A helical minibinder against bacterial Cas2

The starting design is a 91-residue minibinder that rests its first two helices against a helix of the bacterial CRISPR-associated endoribonuclease Cas2. All structures and binding outcomes described here come from computation, not from measurement.

Target sequence: MSVEKTPNLILVYDIVDDRKRTKIADVCLDYGLDRIQYSAFVGWLIPAKQQELFTKIRRILGKSPGNVQLLPICADDWKKRRVIDQPDKG

Starting binder: SESEYLEFLEEYVEALIELRRQNKREGMSNPEIQENLRILFESLQSDFEEEFGGSPSERSQQIFKALEKAIDNGASEEELERIYELVEAAQ

On the binder's first helix, Phe8 and Glu11 meet target Arg59, Tyr12 and Ala15 lie against Thr55, and Glu14 and Glu18 form salt bridges with Arg58. Binder Leu19 covers target Pro47, Ala48 and Gln51. From the second helix, Ile39 touches target Ala48, while Leu40 and Ser43 meet Glu52. This design is the first running best.

The first candidate is E11D+Y12V+N36Q, and computed binding goes up sharply. Binder Asp11 keeps the salt bridge to target Arg59 and now also packs against it, while Val12 gives up the tyrosine's contact with Thr55. Binder Asn36 only grazed target Pro47 and Ala48, but the longer Gln36 lies against both and hydrogen-bonds to the Ala48 backbone. That added reach plausibly helps, although no substitution is tested alone. All three are carried forward.

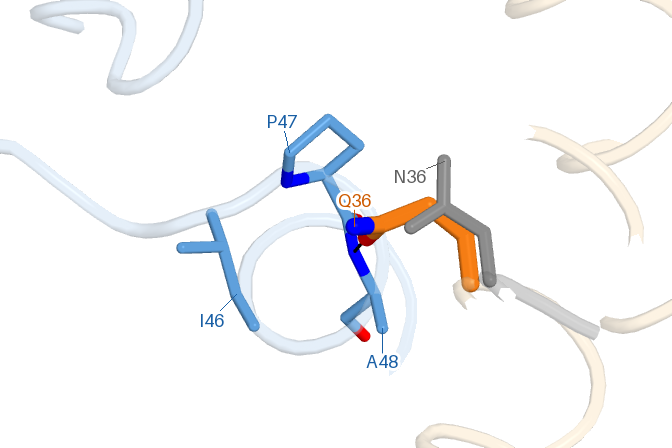
N36Q beside target Ile46, Pro47 and Ala48, with the old side chain gray, the new one orange and the target's residues blue. Throughout, dashed lines are the polar contacts of just the one model drawn; the text follows the consensus of the predictions, so the two can differ.

E18L+L19Q+L40K is a far poorer predicted binder than the running best, with no reliable placement on the target. Leucine cannot reproduce binder Glu18's salt bridge to target Arg58 or its hydrogen bond to Gln51. The other substitutions put polar groups where leucines packed around target Gln51, so the chemistry seems mismatched in both directions.

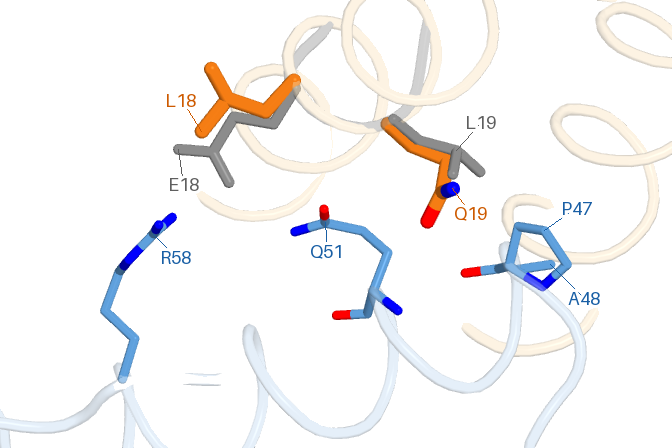
E18L and L19Q laid onto the earlier design's pose, with target Pro47, Ala48, Gln51 and Arg58.

Q36F+E51H ranks much worse, and its binding mode is uncertain. Phenylalanine has no side-chain donor for the backbone of target Ala48, and histidine lacks the negative charge that pairs binder Glu51 with target Arg59. Either loss could matter.

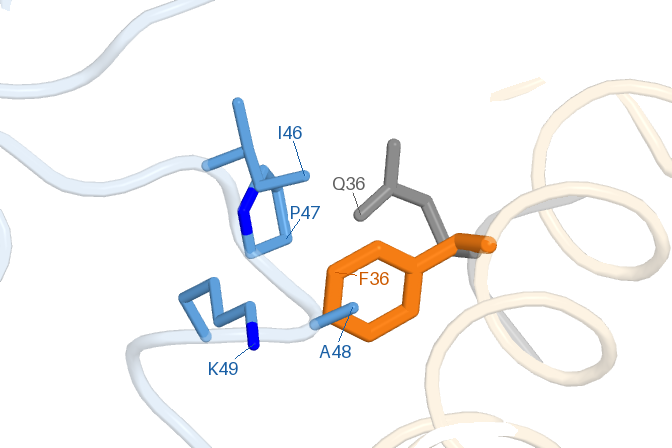
Q36F superimposed on the earlier pose, near target Ile46, Pro47, Ala48 and Lys49.

With E14D+E18R+L40V, computed binding drops steeply and the binder shifts. Neither Asp14 nor Arg18 pairs with target Arg58, and the smaller Val40 touches Ala48 instead of Gln51 and Glu52. Binder Asp11 switches from target Arg59 to Arg58, and binder Ala15 leaves Gln51. New contacts, from binder Glu7 to target Lys63 and binder Gln22 to target Pro47, evidently do not compensate.

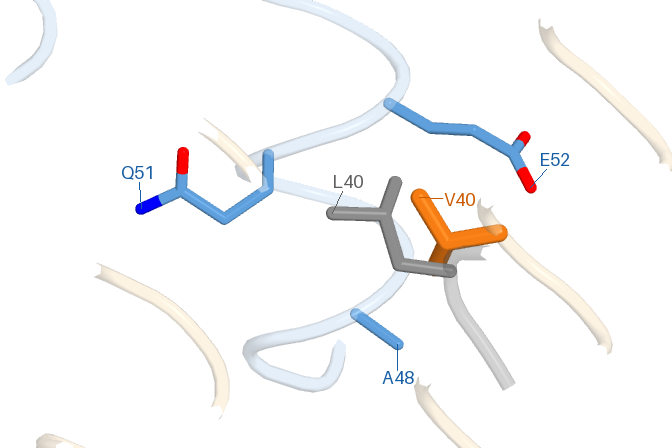
L40V with target Ala48, Gln51 and Glu52.

E18Q+S43T+E51D is far inferior by the score and yields no dependable pose. The substitutions look conservative, yet Gln18 removes the charge facing target Arg58, and Asp51 shortens the reach toward Arg59. Thr43 adds a branch where serine hydrogen-bonded to target Lys49 and Glu52. Similar side chains need not be interchangeable at an interface.

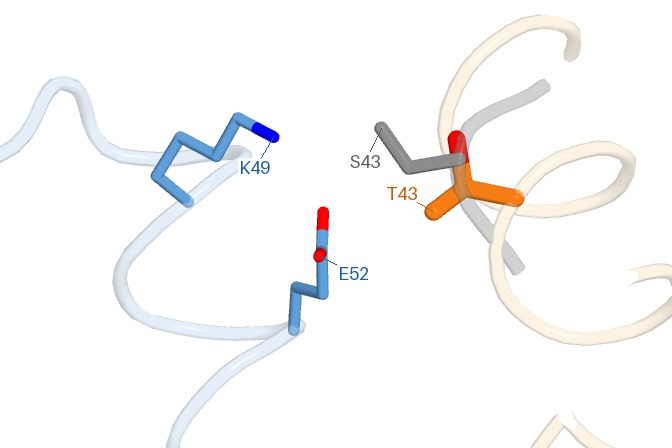
S43T with target Lys49 and Glu52.

L9A+E26Q+S55N is expected to be a stronger binder. None of these binder positions holds a steady target contact before or after, so the contacts do not explain the gain. The candidate becomes the running best.

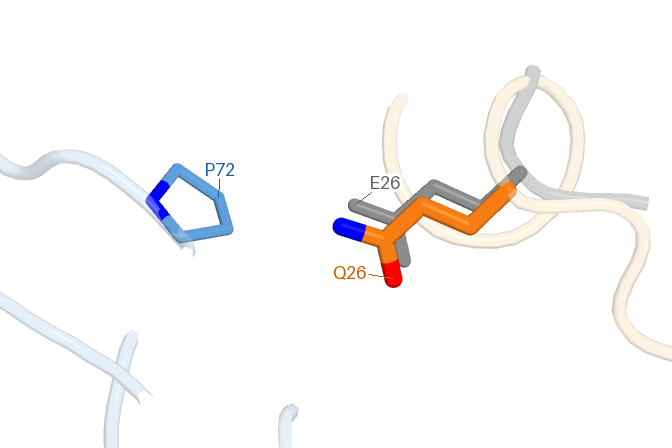
E26Q with target Pro72.

A15F+M28R+I39V ranks far worse, without a credible docked structure. Binder Ala15 fits against target Gln51 and Thr55, where a phenyl ring probably lacks room. Val39 also trims a side chain that packed against target Ile46 and Ala48, and Arg28 brings a charge to a loop that brushed Pro47.

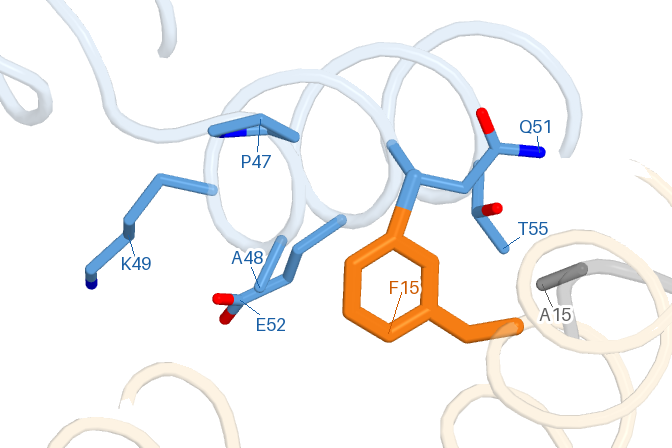
A15F among target Ala48, Gln51, Glu52 and Thr55.

For S43L+D72E, computed binding goes up. Binder position 43 trades its hydrogen bonds for leucine packing against target Ala48, Lys49 and Glu52, while binder Gln36 loses its packing on Ala48. Charged residues have nonpolar stems, which a leucine can cover. Position 72 makes no steady target contact, so Leu43 is the likelier cause, though it is not isolated. Both substitutions join the running best.

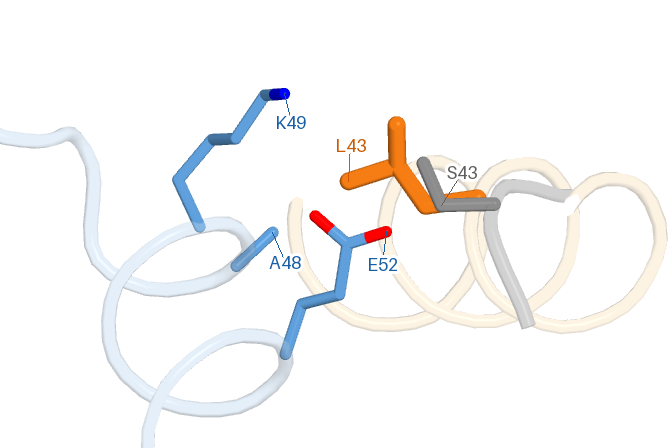
S43L against target Ala48, Lys49 and Glu52.

E7D+Q26R+M28E is a much poorer predicted binder, and its placement is unresolved. The replaced binder residues only skimmed target Arg59, Pro72 and Pro47, respectively. Such light contacts do not account for so large a loss.

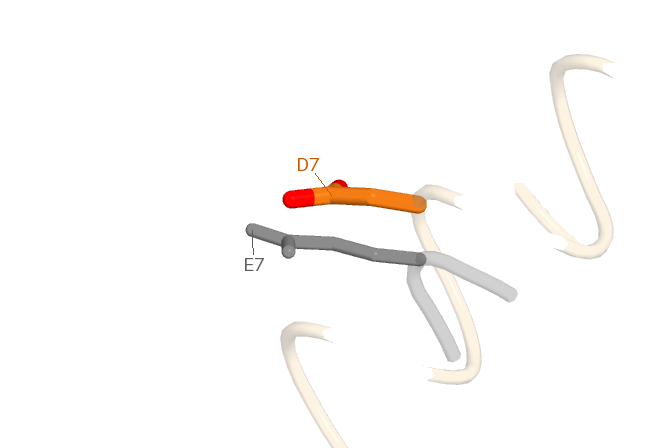
E7D laid onto the earlier pose, with no target residue close enough to be drawn.

F8Y+L43M+L44A comes out far inferior by the score. Binder Tyr8 scarcely reaches target Arg59, against which phenylalanine packed. Ala44 loses a faint contact with target Glu52, and binder Leu40 comes away from Ala48. Met43 keeps the same partners as leucine, so the loss may reflect looser packing across several positions.

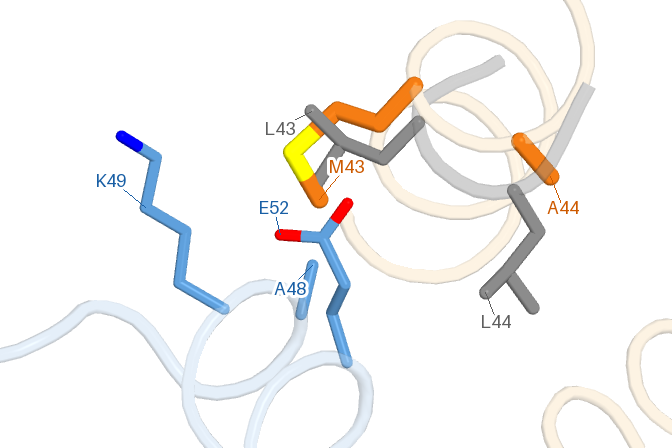
L43M and L44A with target Ala48, Lys49 and Glu52.

Computed binding falls heavily with E7P+L19A+L40E, which finds no convincing pose. Ala19 removes most of the side chain covering target Pro47, Ala48 and Gln51. Glu40 would set a negative charge beside target Glu52, and Pro7 may disturb the binder's first helix.

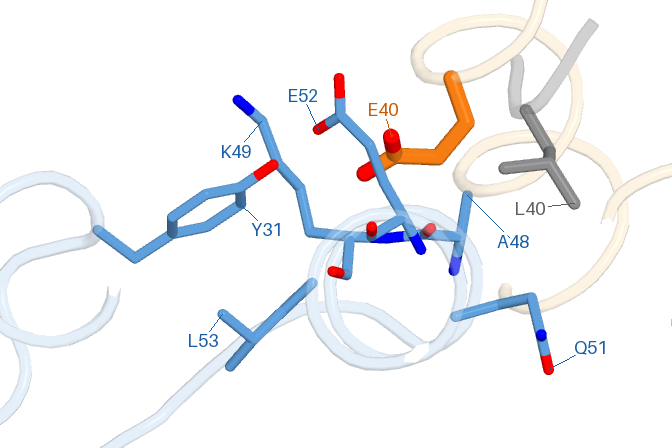
L40E overlaid on the earlier pose, with target residues including Ala48, Gln51 and Glu52.

E14D+I39L ranks about the same as the running best, which is retained. Binder Glu14 by now only brushes target Arg58, and Asp14 has no steady contact. Leu39 touches target Ile46 and Ala48 more lightly than isoleucine did. Both positions appear to tolerate these modest changes.

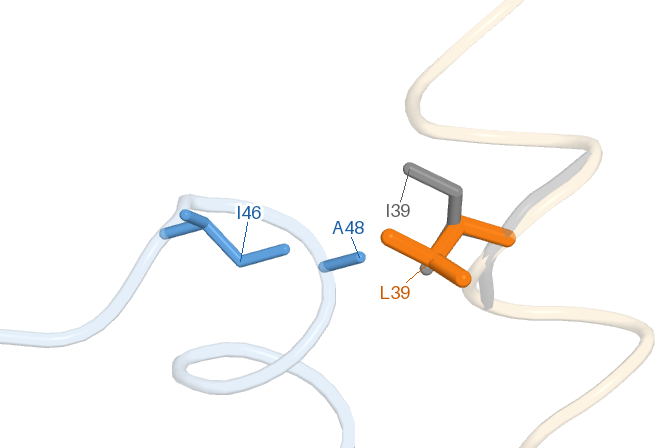
I39L beside target Ile46 and Ala48.

A15T+N23Q is expected to be a far weaker binder, and no trustworthy pose emerges. Binder Asn23 made only glancing contact with target Pro47, which directs suspicion to position 15. As with phenylalanine, the space against target Gln51 and Thr55 may be too tight for threonine.

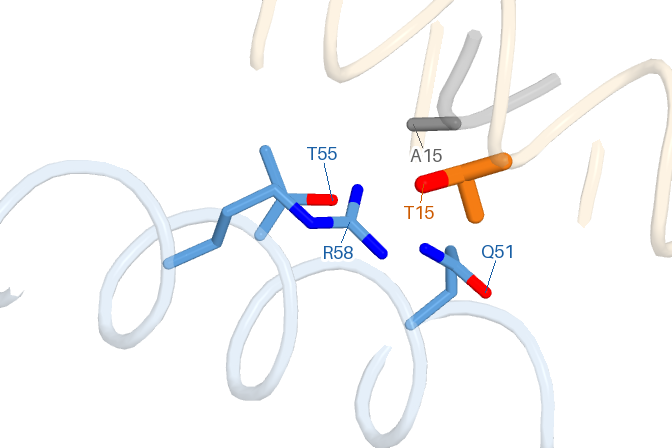
A15T placed on the earlier pose, with target Gln51, Thr55 and Arg58.

E18L+L43K+D47N ranks much worse and has no well-defined binding mode. The binder again loses Glu18's polar links, and Lys43 would bring a positive charge near target Lys49. Asn47 removes binder Asp47's likely repulsion with target Glu52, but also its salt bridge to Lys56.

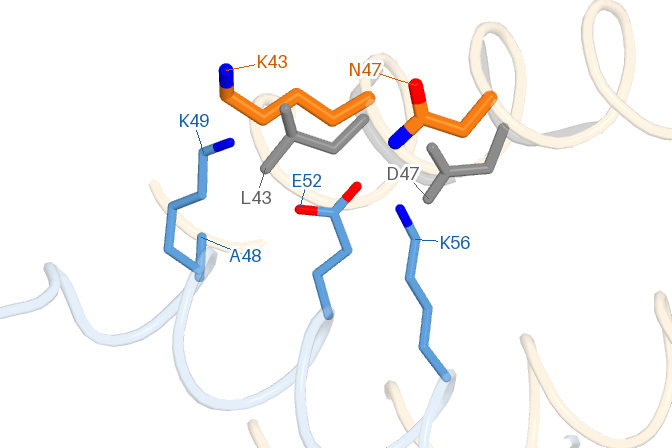
L43K and D47N laid onto the earlier pose, with target Ala48, Lys49, Glu52 and Lys56.

E14K+E18H sends computed binding far down, leaving the pose in doubt. Both binder acids near target Arg58 disappear, and one becomes a base that probably repels it. Every candidate that replaces Glu18 fares badly, although each carries other substitutions too.

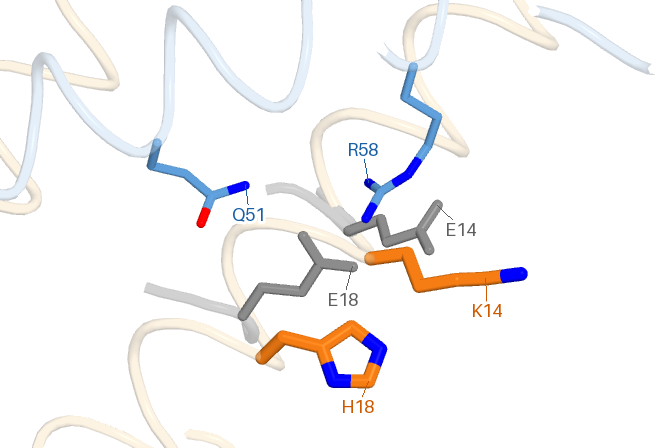
E18H and E14K superimposed on the earlier pose, with target Gln51 and Arg58.

F8D+L40I+D47Y is a much poorer predicted binder, with no reliable docking. Asp8 could in principle attract target Arg59, but it removes the ring that packed there. Ile40 moves a branch closer to the binder's backbone opposite target Ala48, Gln51 and Glu52, and Tyr47 forfeits the salt bridge to Lys56.

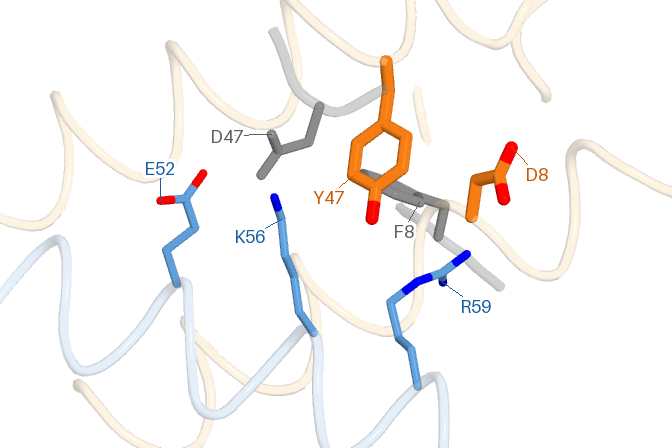
F8D and D47Y overlaid on the earlier pose, with target Glu52, Lys56 and Arg59.

The best design overall is the one reached with S43L+D72E. It carries L9A+E11D+Y12V+E26Q+N36Q+S43L+S55N+D72E, ranks far better than the start and has a confidently predicted interface.

Final binder: SESEYLEFAEDVVEALIELRRQNKRQGMSNPEIQEQLRILFELLQSDFEEEFGGNPSERSQQIFKALEKAIENGASEEELERIYELVEAAQ

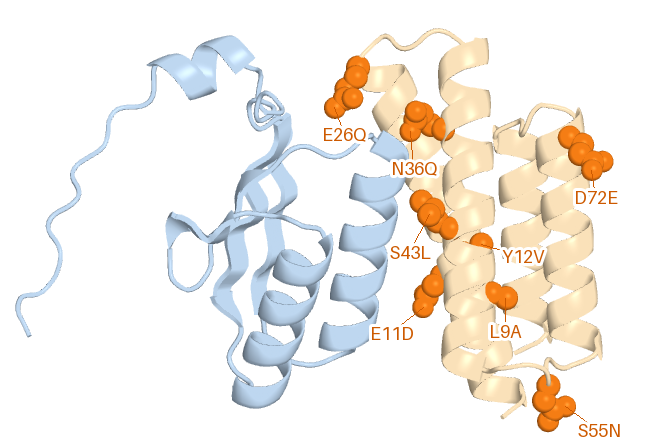
The whole final complex, with the target pale blue, the binder pale orange and the side chains that differ from the start as orange spheres.

The predictions favor nonpolar cover over the target stretch from Ile46 to Glu52, supplied by binder Leu19, Leu40 and Leu43, with isoleucine or leucine at 39. They favor a small alanine at binder position 15, against target Gln51 and Thr55, and a glutamine at 36 that reaches the Ala48 backbone. The target's basic residues are met by binder acids: Glu18 for Arg58, Asp47 for Lys56, and Asp11 and Glu51 for Arg59, against which binder Phe8 also packs. Since the substitutions come in groups, these preferences remain inferences. They argue against enlarging Ala15, removing Glu18's charge, replacing Phe8, or shrinking, reshaping or charging the interface leucines at 19, 40 and 43.